Student: The target is inosine triphosphate pyrophosphatase from Cryptococcus neoformans var. neoformans serotype D.

Its sequence is: MTSFVFVTGNANKLREVKAILAAGDSGIEVTSQSVDVPELQGTTQEIAIAKCKVAAEKLGTACVTEDTALCFEALNGLPGPYIKDFLANIGHEGLNTLLNGFPTTRATALCTFAYSPGPGEEPILFEGRTEGNIVPARGSKVFGWDPIFQPLEGGGRTYAEMDGEEKNKISHRYRALEKLRAYLSEQAK

The starting nanobody, numbered sequentially, is: QLQLVESGGGLVQAGGSMRLSCAASRNTDLDSMGWHRQAPGKQRELVAKIGRGFIDYADSVKGRFTISRDNTKNTVYLQMNSLKVEDTAVYYCAAINLKNDSEYWGQGTQVTVSS

Folding the sequences together gives this model.
Amino acid sequence: MTSFVFVTGNANKLREVKAILAAGDSGIEVTSQSVDVPELQGTTQEIAIAKCKVAAEKLGTACVTEDTALCFEALNGLPGPYIKDFLANIGHEGLNTLLNGFPTTRATALCTFAYSPGPGEEPILFEGRTEGNIVPARGSKVFGWDPIFQPLEGGGRTYAEMDGEEKNKISHRYRALEKLRAYLSEQAK
Amino acid sequence: QLQLVESGGGLVQAGGSMRLSCAASRNTDLDSMGWHRQAPGKQRELVAKIGRGFIDYADSVKGRFTISRDNTKNTVYLQMNSLKVEDTAVYYCAAINLKNDSEYWGQGTQVTVSS
């Protein structure tokens, strides 16, 4: 039986992860715990690996961390993994303003799950991507950047204009989570 | 465990004013705070959000509502002026802590604007 801690303070994320992992009849046990990790600079992969290592050491057990990046083509992938800090400081309007003077609004939403089998082990990464464009905010305005991300597969709607079930069929998080599930299912035999 | 506590809701006549407050139960660094509302039969919508270097308002409340924040108390305020019947909703306080990847919501406070 495979068991790990999902490092999150978000009960909805935990519920989603449990539901997806349970769908494979894999016998995977998941709990959650919020863990403070350092703010890091680097590529999305470097940050995900380092964050997961710190979390595994603090927890003393197998764990999964989740990192979200929003990568603007015009900015060669920035803000990338720093999207939450950008959002907190400059908001939706500020993020759109970053693209003024550039010929493209294309962006990639990237979710990276990092799985560590335990302290001292090298984390394994699982990436999911959704292509889209940055647009002026539309739809239900929860926190986050969903209102400004218009996926190519969303029929002209932003993530915030899509219901959860529709969003999940194409989302970067769902795509990353499916890869994690497949890996863990193979490991459980 | 951080909790957000709203206060100040109630009944008010159209054209009137009301101030909502929301305080965090612990002294922690919150990256942004804000207000959302949900009218019966409608989706929850952003009303106002205050981050480190910006304030964002829904178009429907611009010029009438003012959000402010007291960083020393981790408290956010929403001053609502020139209230309309359409502003009737449950108002929820929300906040984000980026360090521990956490999103917090209050229980909500009812605002009812009567004609």
């Amino acid at each position: 039986m495979t068991s790990f801690v999902f490092v999150t303070g978000n009960a909805n994320k935990l519920r989603e992860v449990k539901a997806i992992l349970a769908a494979g009849d894999s016998g995977i046990e998941v709990t959650s715990q919020s863990v403070d990790v350092p703010e890091l600079q680097g590529t999305t992969q470097e940050i995900a690996i380092a964050k997961c290592k710190v979390a595994a050491e603090k927890l003393g057990t197998a764990c999964v961390t989740e990192d979200t990046a929003l990568c603007f083509e015009a900015l060669n992938g920035l803000p990338g993994p720093y999207i939450k800090d950008f959002l907190a400081n400059i908001g939706h309007e500020g993020l759109n303003t970053l693209l003024n003077g550039f010929p493209t609004t294309r962006a990639t939403a990237l979710c990276t799950f990092a799985y560590s089998p335990g302290p001292g082990e090298e984390p394994i990464l699982f990436e999911g991507r959704t292509e889209g464009n940055i647009v002026p905010a539309r739809g239900s305005k929860v926190f986050g950047w969903d209102p400004i991300f218009q996926p190519l597969e969303g029929g002209g709607r932003t993530y915030a204009e899509m219901d959860g079930e529709e969003k999940n069929k194409i989302s970067h998080r769902y795509r990353a989570l499916e890869k994690l599930r497949a890996y863990l299912s193979e490991q459980a035999k | 465990q951080l909790q957000l506590v709203e206060s100040g809701g109630g009944l008010v006549q159209a054209g009137g004013s009301m101030r909502l407050s929301c305080a965090a139960s612990r002294n922690t660094d919150l990256d942004s705070m804000g207000w959302h509302r949900q009218a019966p039969g409608k989706q929850r919508e952003l009303v106002a959000k205050i981050g480190r270097g910006f304030i964002d308002y829904a178009d429907s409340v611009k010029g009438r509502f003012t959000i402010s924040r007291d960083n020393t108390k981790n408290t956010v305020y929403l001053q609502m002026n020139s209230l309309k019947v359409e502003d009737t909703a449950v108002y929820y306080c929300a906040a984000i802590n980026l360090k521990n990847d956490s999103e917090y919501w209050g229980q909500g406070t009812q605002v009812t604007v009567s004609s």

Tutor: All structures and binding outcomes here are computed predictions rather than measurements.

Student: What does the binder substitution S102L do? This CDR3 serine only grazes the target's G9 and N10.

Tutor: It is predicted to boost binding and is kept. Leucine rests against target N10, and binder L98 gains contacts with target K84 and L87. The larger side chain probably covers surface that serine hardly reaches.

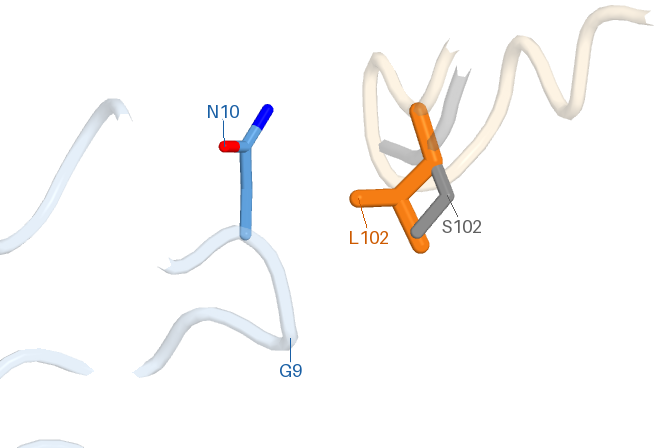
S102L near target G9 and N10, with the old binder laid onto the new pose, the old side chain gray, the new one orange and target residues blue. In every panel, a dashed line is a polar contact in that particular model; the text goes by what most predictions agree on, which may be fewer bonds.

Student: What about R52T, F54L and L98D together? Binder R52 touches target A88 and N89, F54 lies along target A88 to G91, and L98 meets target K84, L87 and A88.

Tutor: The modelled interaction gets much weaker, so all three are dropped. No reliable pose emerges to show new contacts. Shrinking two side chains and adding a charge along one stretch of target may undo the packing, but no single substitution can be blamed.

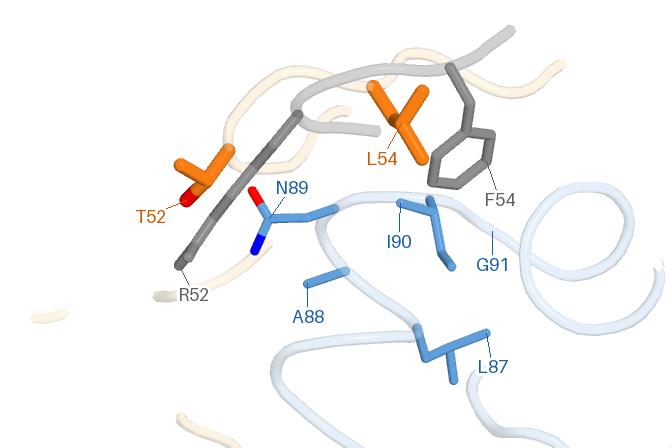
F54L and R52T beside target L87 to G91.

Student: And F54R alone, replacing that CDR2 ring against target A88 to G91?

Tutor: It comes out far behind in the prediction and is discarded. Arginine touches target N89 and I90, hydrogen bonding to the latter's backbone, but loses A88 and G91. The pose moves, and binder R52 loses its backbone bond to target A88. This patch seems to prefer a flat ring to a flexible, charged chain.

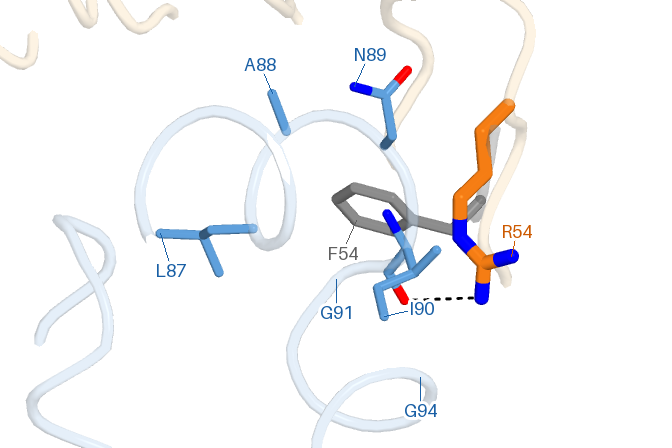
F54R with target L87 to G91 and G94.

Student: The next step pairs S32I with F54Y. In CDR1, S32 hardly reaches target F143, while F54 still covers target A88 to G91.

Tutor: This is expected to be a stronger binder and becomes the best design so far. Isoleucine packs against target F143, tyrosine covers target N89 to G91, and binder R52 gains a salt bridge to target D85. Adding hydrophobic contact while retaining a ring plausibly helps, though the credit cannot be divided.

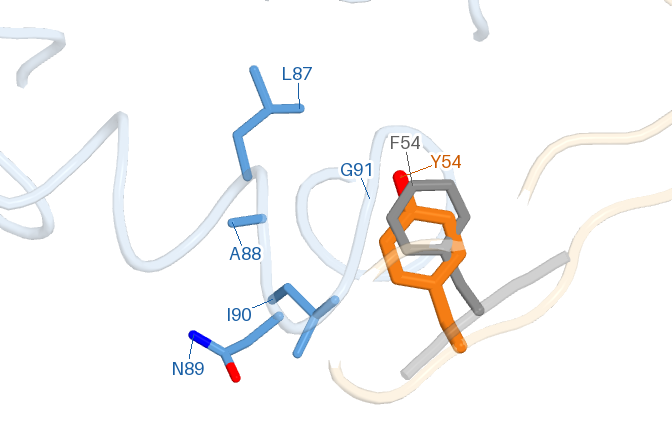
F54Y alongside target L87 to G91.

Student: How do I96A, N100E and L102D fare? Binder I96 touches target F143, while the backbone of N100 and the side chain of L102 meet target N10.

Tutor: Together they are predicted to diminish binding and are set aside. Alanine still touches target F143, glutamate keeps the backbone bond to target N10, and aspartate hydrogen bonds to N10 too. Lost nonpolar bulk may outweigh the polar gains, including a salt bridge from binder K99 to target E39.

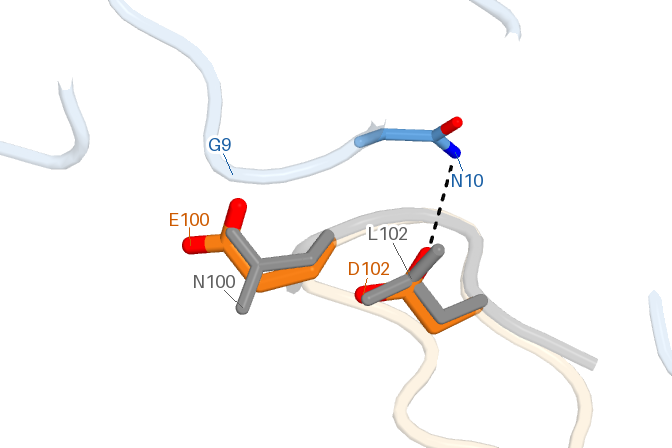
N100E and L102D near target G9 and N10.

Student: What happens with E103Y? The glutamate touches target V142 and hydrogen bonds to the backbone of target F143.

Tutor: The prediction is about level, so the best design so far stands. Tyrosine only brushes target V142 and G144, suggesting that the lost hydrogen bond contributes little.

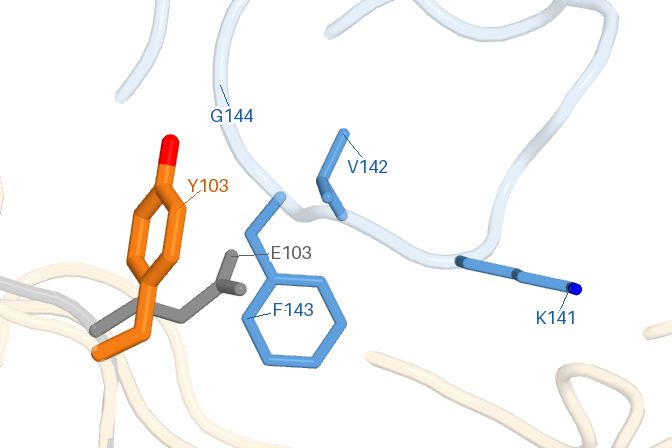
E103Y beside target K141 to G144.

Student: Suppose Y54F comes with L102D. Binder Y54 lies on target N89 to G91, and L102 on target N10.

Tutor: Predicted binding hardly changes, and neither is adopted. Phenylalanine covers the same residues, while aspartate hydrogen bonds to target N10. The tyrosine hydroxyl looks dispensable, although the two substitutions could be offsetting each other.

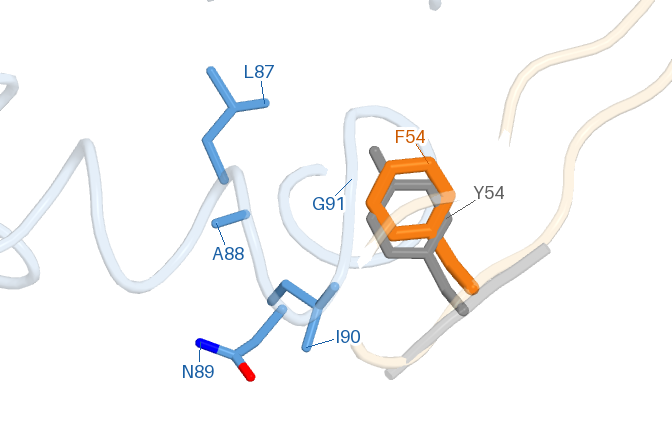
Y54F against target L87 to G91.

Student: Binder D56 sits near another negative charge, target E93. What does D56Y do?

Tutor: It leaves the modelled interaction about as strong and is not kept. Tyrosine leans on target E93, and binder K49 gains a salt bridge to that glutamate. These contacts look favorable, so they do not explain the flat result.

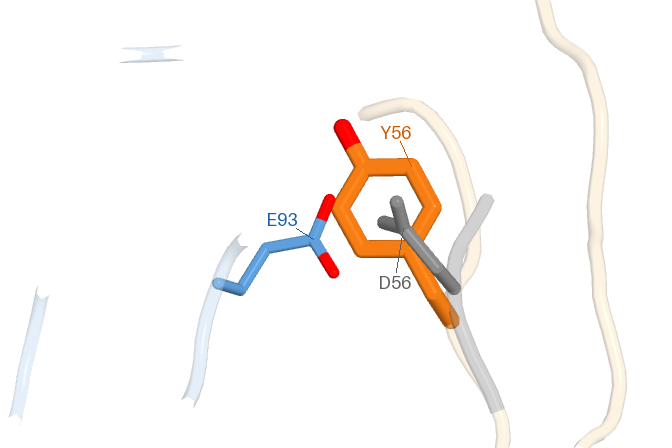
D56Y next to target E93.

Student: And K49W? This CDR2 lysine hydrogen bonds to target H92 and lies against target F143.

Tutor: That design is expected to be a far weaker binder, so lysine stays. Tryptophan touches target V142 and F143, but the H92 bond goes, the pose shifts, and the binder's framework residue H36 loses F143. The double ring is probably too bulky for this spot.

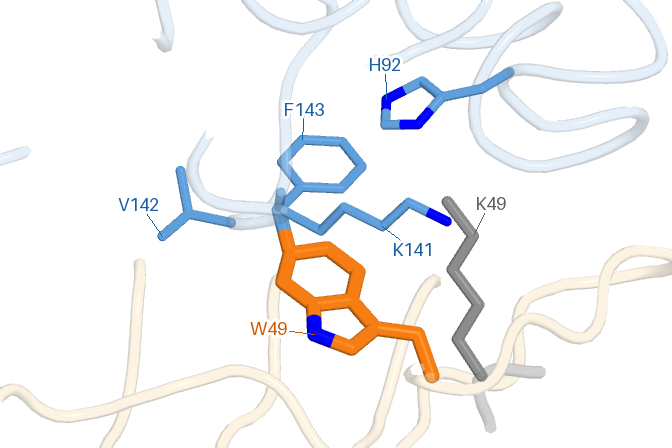
K49W with target H92 and K141 to F143.

Student: What if I96A and N100E return with E103Y? Binder I96 touches target F143, N100 bonds to target N10, and E103 meets target V142 and F143.

Tutor: This combination comes out ahead in the prediction and becomes the best design so far. Alanine retains target F143, glutamate adds a hydrogen bond to the backbone of target G9, and tyrosine settles against target V142 and G144. Since E103Y alone is neutral and the other two fall behind alongside L102D, context seems to matter. Perhaps the smaller alanine lets the loop seat tyrosine more closely.

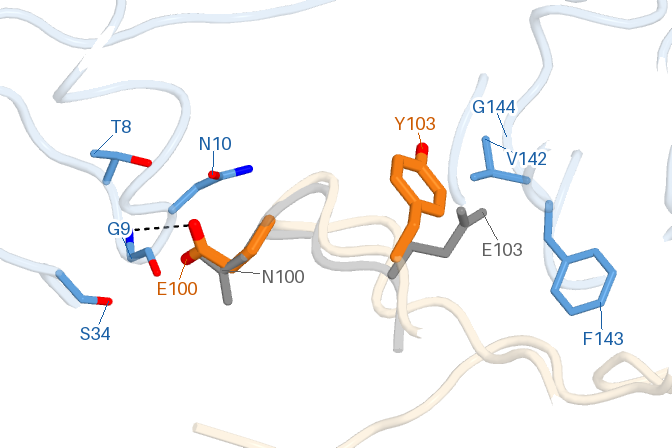
N100E and E103Y with target T8 to N10 and V142 to G144.

Student: How about E100D? The glutamate bonds to target G9 through its side chain and to target N10 through its backbone.

Tutor: Binding is predicted to stay much the same, and E100 remains. The shorter aspartate keeps only the N10 bond. The G9 bond may be unnecessary, or new contacts from binder H36 and R44 to target K141 may compensate.

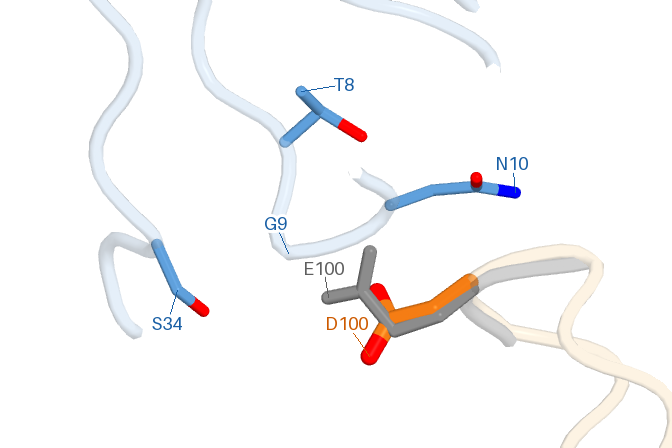
E100D near target T8 to N10 and S34.

Student: Next come A95Y and Y103R. Binder A95 skims target F143, and Y103 rests on target V142 and G144.

Tutor: The pair is predicted to diminish binding sharply and is rejected. The new tyrosine still scarcely meets target F143, while arginine moves onto that ring. Binder H36 loses F143, and binder K49 loses its bond to target H92. Bulk at 95, charge at 103, or both may disturb this cluster.

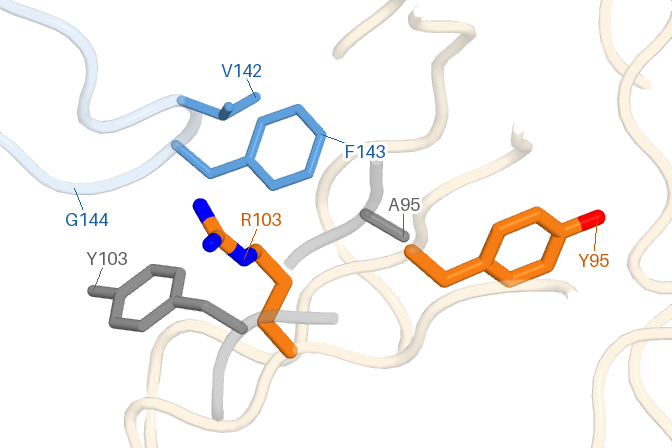
Y103R and A95Y beside target V142 to G144.

Student: What of A94M, L102Q and Y103T? Binder A94 touches target F143, L102 touches target N10, and Y103 covers target V142 and G144.

Tutor: The modelled interaction gets weaker, so none carries forward. Methionine keeps target F143, and glutamine keeps target N10 while bonding to the backbone of G9. Threonine finds no lasting contact. Losing the aromatic packing is one plausible cost, but this step does not isolate it.

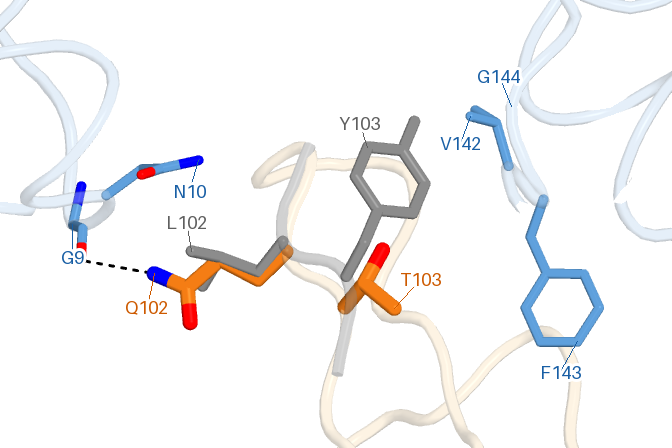
L102Q and Y103T with target G9, N10 and V142 to G144.

Student: And D56Y with Y103I? Binder D56 is still near target E93, and Y103 on target V142 and G144.

Tutor: They come out behind in the prediction and are dropped. Y56 only grazes target E93, and isoleucine touches target F143 instead of V142 and G144. With D56Y neutral in an earlier design, suspicion falls on removing the ring at 103.

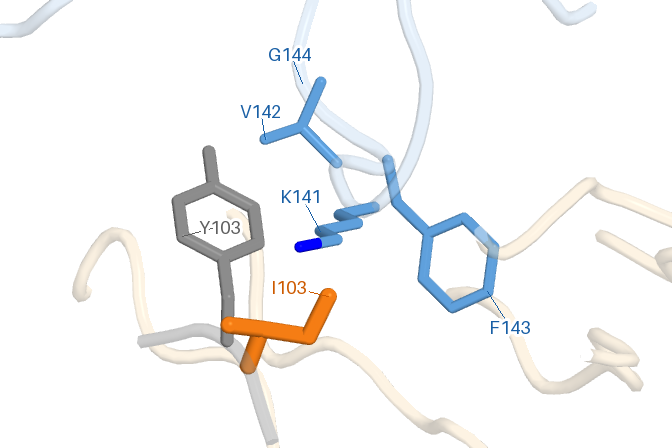
Y103I beside target K141 to G144.

Student: What does R52M do? The arginine forms a salt bridge with target D85, touches target A88 and N89, and shares a backbone hydrogen bond with A88.

Tutor: The computed outcome is essentially a tie, and arginine stays. Methionine loses the salt bridge but preserves the packing and backbone bond, suggesting that a long side chain matters more here than charge.

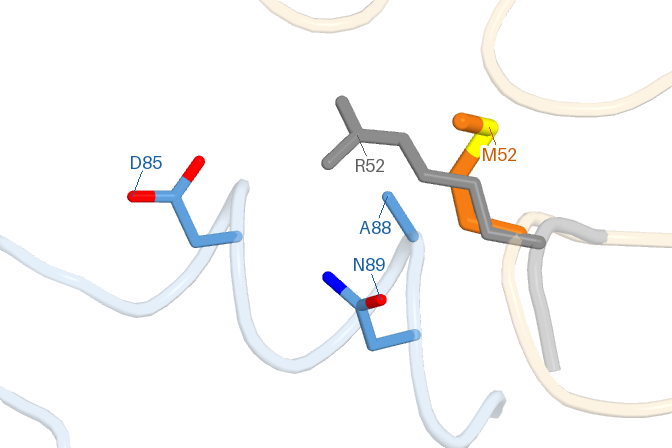
R52M with target D85, A88 and N89.

Student: Then G53L with E100Q? Binder G53 has only faint contact with target A88 and N89, while E100 bonds to target G9 and N10.

Tutor: A weaker binder is expected, so both are left out. Leucine gains packing and a backbone bond with target N89, but glutamine loses target G9, and binder L98 and K99 each lose a contact with target K84. Replacing a flexible glycine might strain CDR2, though removing the charge at 100 could also contribute.

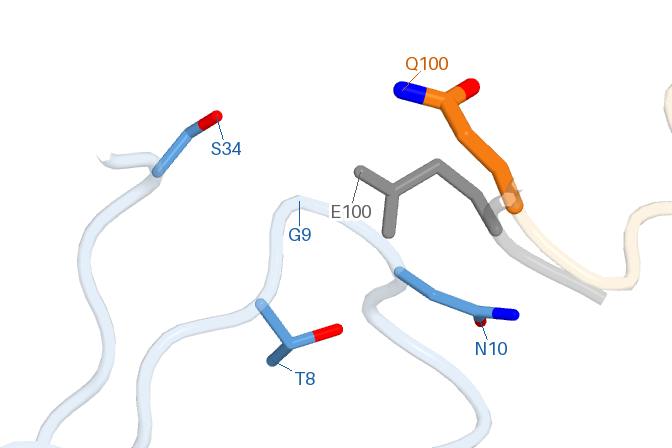
E100Q near target T8 to N10 and S34.

Student: How does K49N go, given the lysine's contacts with target H92 and F143?

Tutor: Modelled binding holds roughly steady, and the best design so far is unchanged. Asparagine keeps target F143 without bonding to H92, and binder H36 loses F143. Those same losses occur with K49W, which points to bulk as tryptophan's likelier problem.

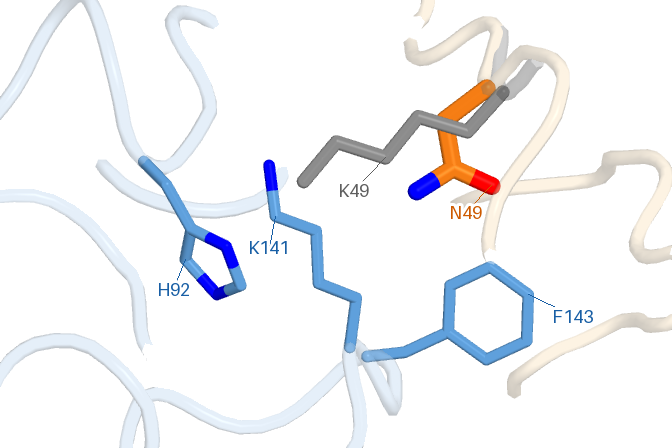
K49N with target H92, K141 and F143.

Student: What about K49Y with E100Y? Again, binder K49 meets target H92 and F143, and E100 bonds to target G9 and N10.

Tutor: The modelled interaction gets far weaker, and neither is kept. Y49 lies against target V142 and F143, as tryptophan does, while Y100 trades both bonds for one to target D36. Crowding at 49 would fit, but either substitution could be costly.

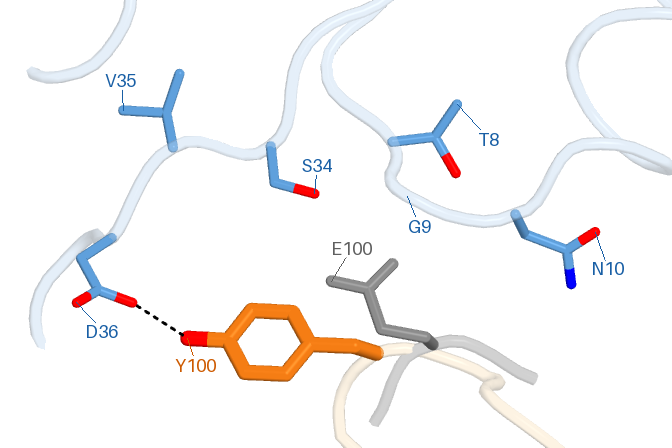
E100Y with target T8 to N10 and S34 to D36.

Student: Which design is best overall?

Tutor: The one carrying S32I, F54Y, I96A, N100E, S102L and E103Y. It is expected to be a much stronger binder than the start, and its interface is confidently predicted.

Its sequence is: QLQLVESGGGLVQAGGSMRLSCAASRNTDLDIMGWHRQAPGKQRELVAKIGRGYIDYADSVKGRFTISRDNTKNTVYLQMNSLKVEDTAVYYCAAANLKEDLYYWGQGTQVTVSS

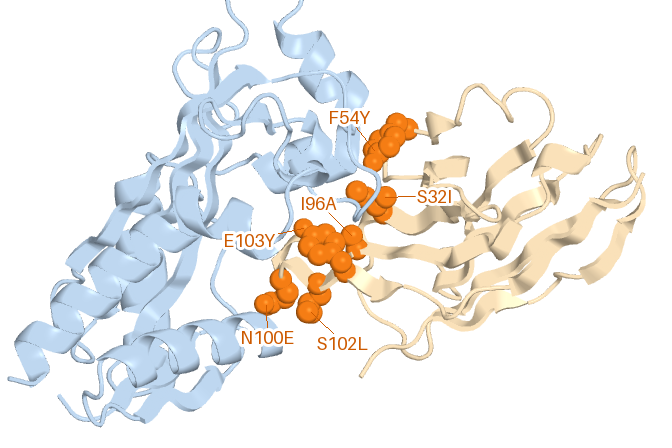
The whole final complex, with the target pale blue, the binder pale orange and side chains that differ from the start as orange spheres.

Student: So what does this target want from a binder?

Tutor: The predictions favor surrounding target F143 with binder I32, H36, K49, A94 and A96, with a tyrosine at 103 against target V142 and G144. Along target K84 to G91, they favor a long side chain at binder position 52 and an aromatic ring at 54, with L98 packing alongside. Binder E100 and L102 meet target N10, though aspartate can be tolerated at either position. Binder D101 forms salt bridges with target K13 and K84, but it is never varied, so its importance is untested.

The clearest things to avoid in the binder are a large ring at 49 and arginine at 54. Combined substitutions also caution, less firmly, against enlarging 53 or 95, putting an acid at 98, or removing the ring at 103. Overall, the predictions favor snug packing more consistently than extra hydrogen bonds or salt bridges.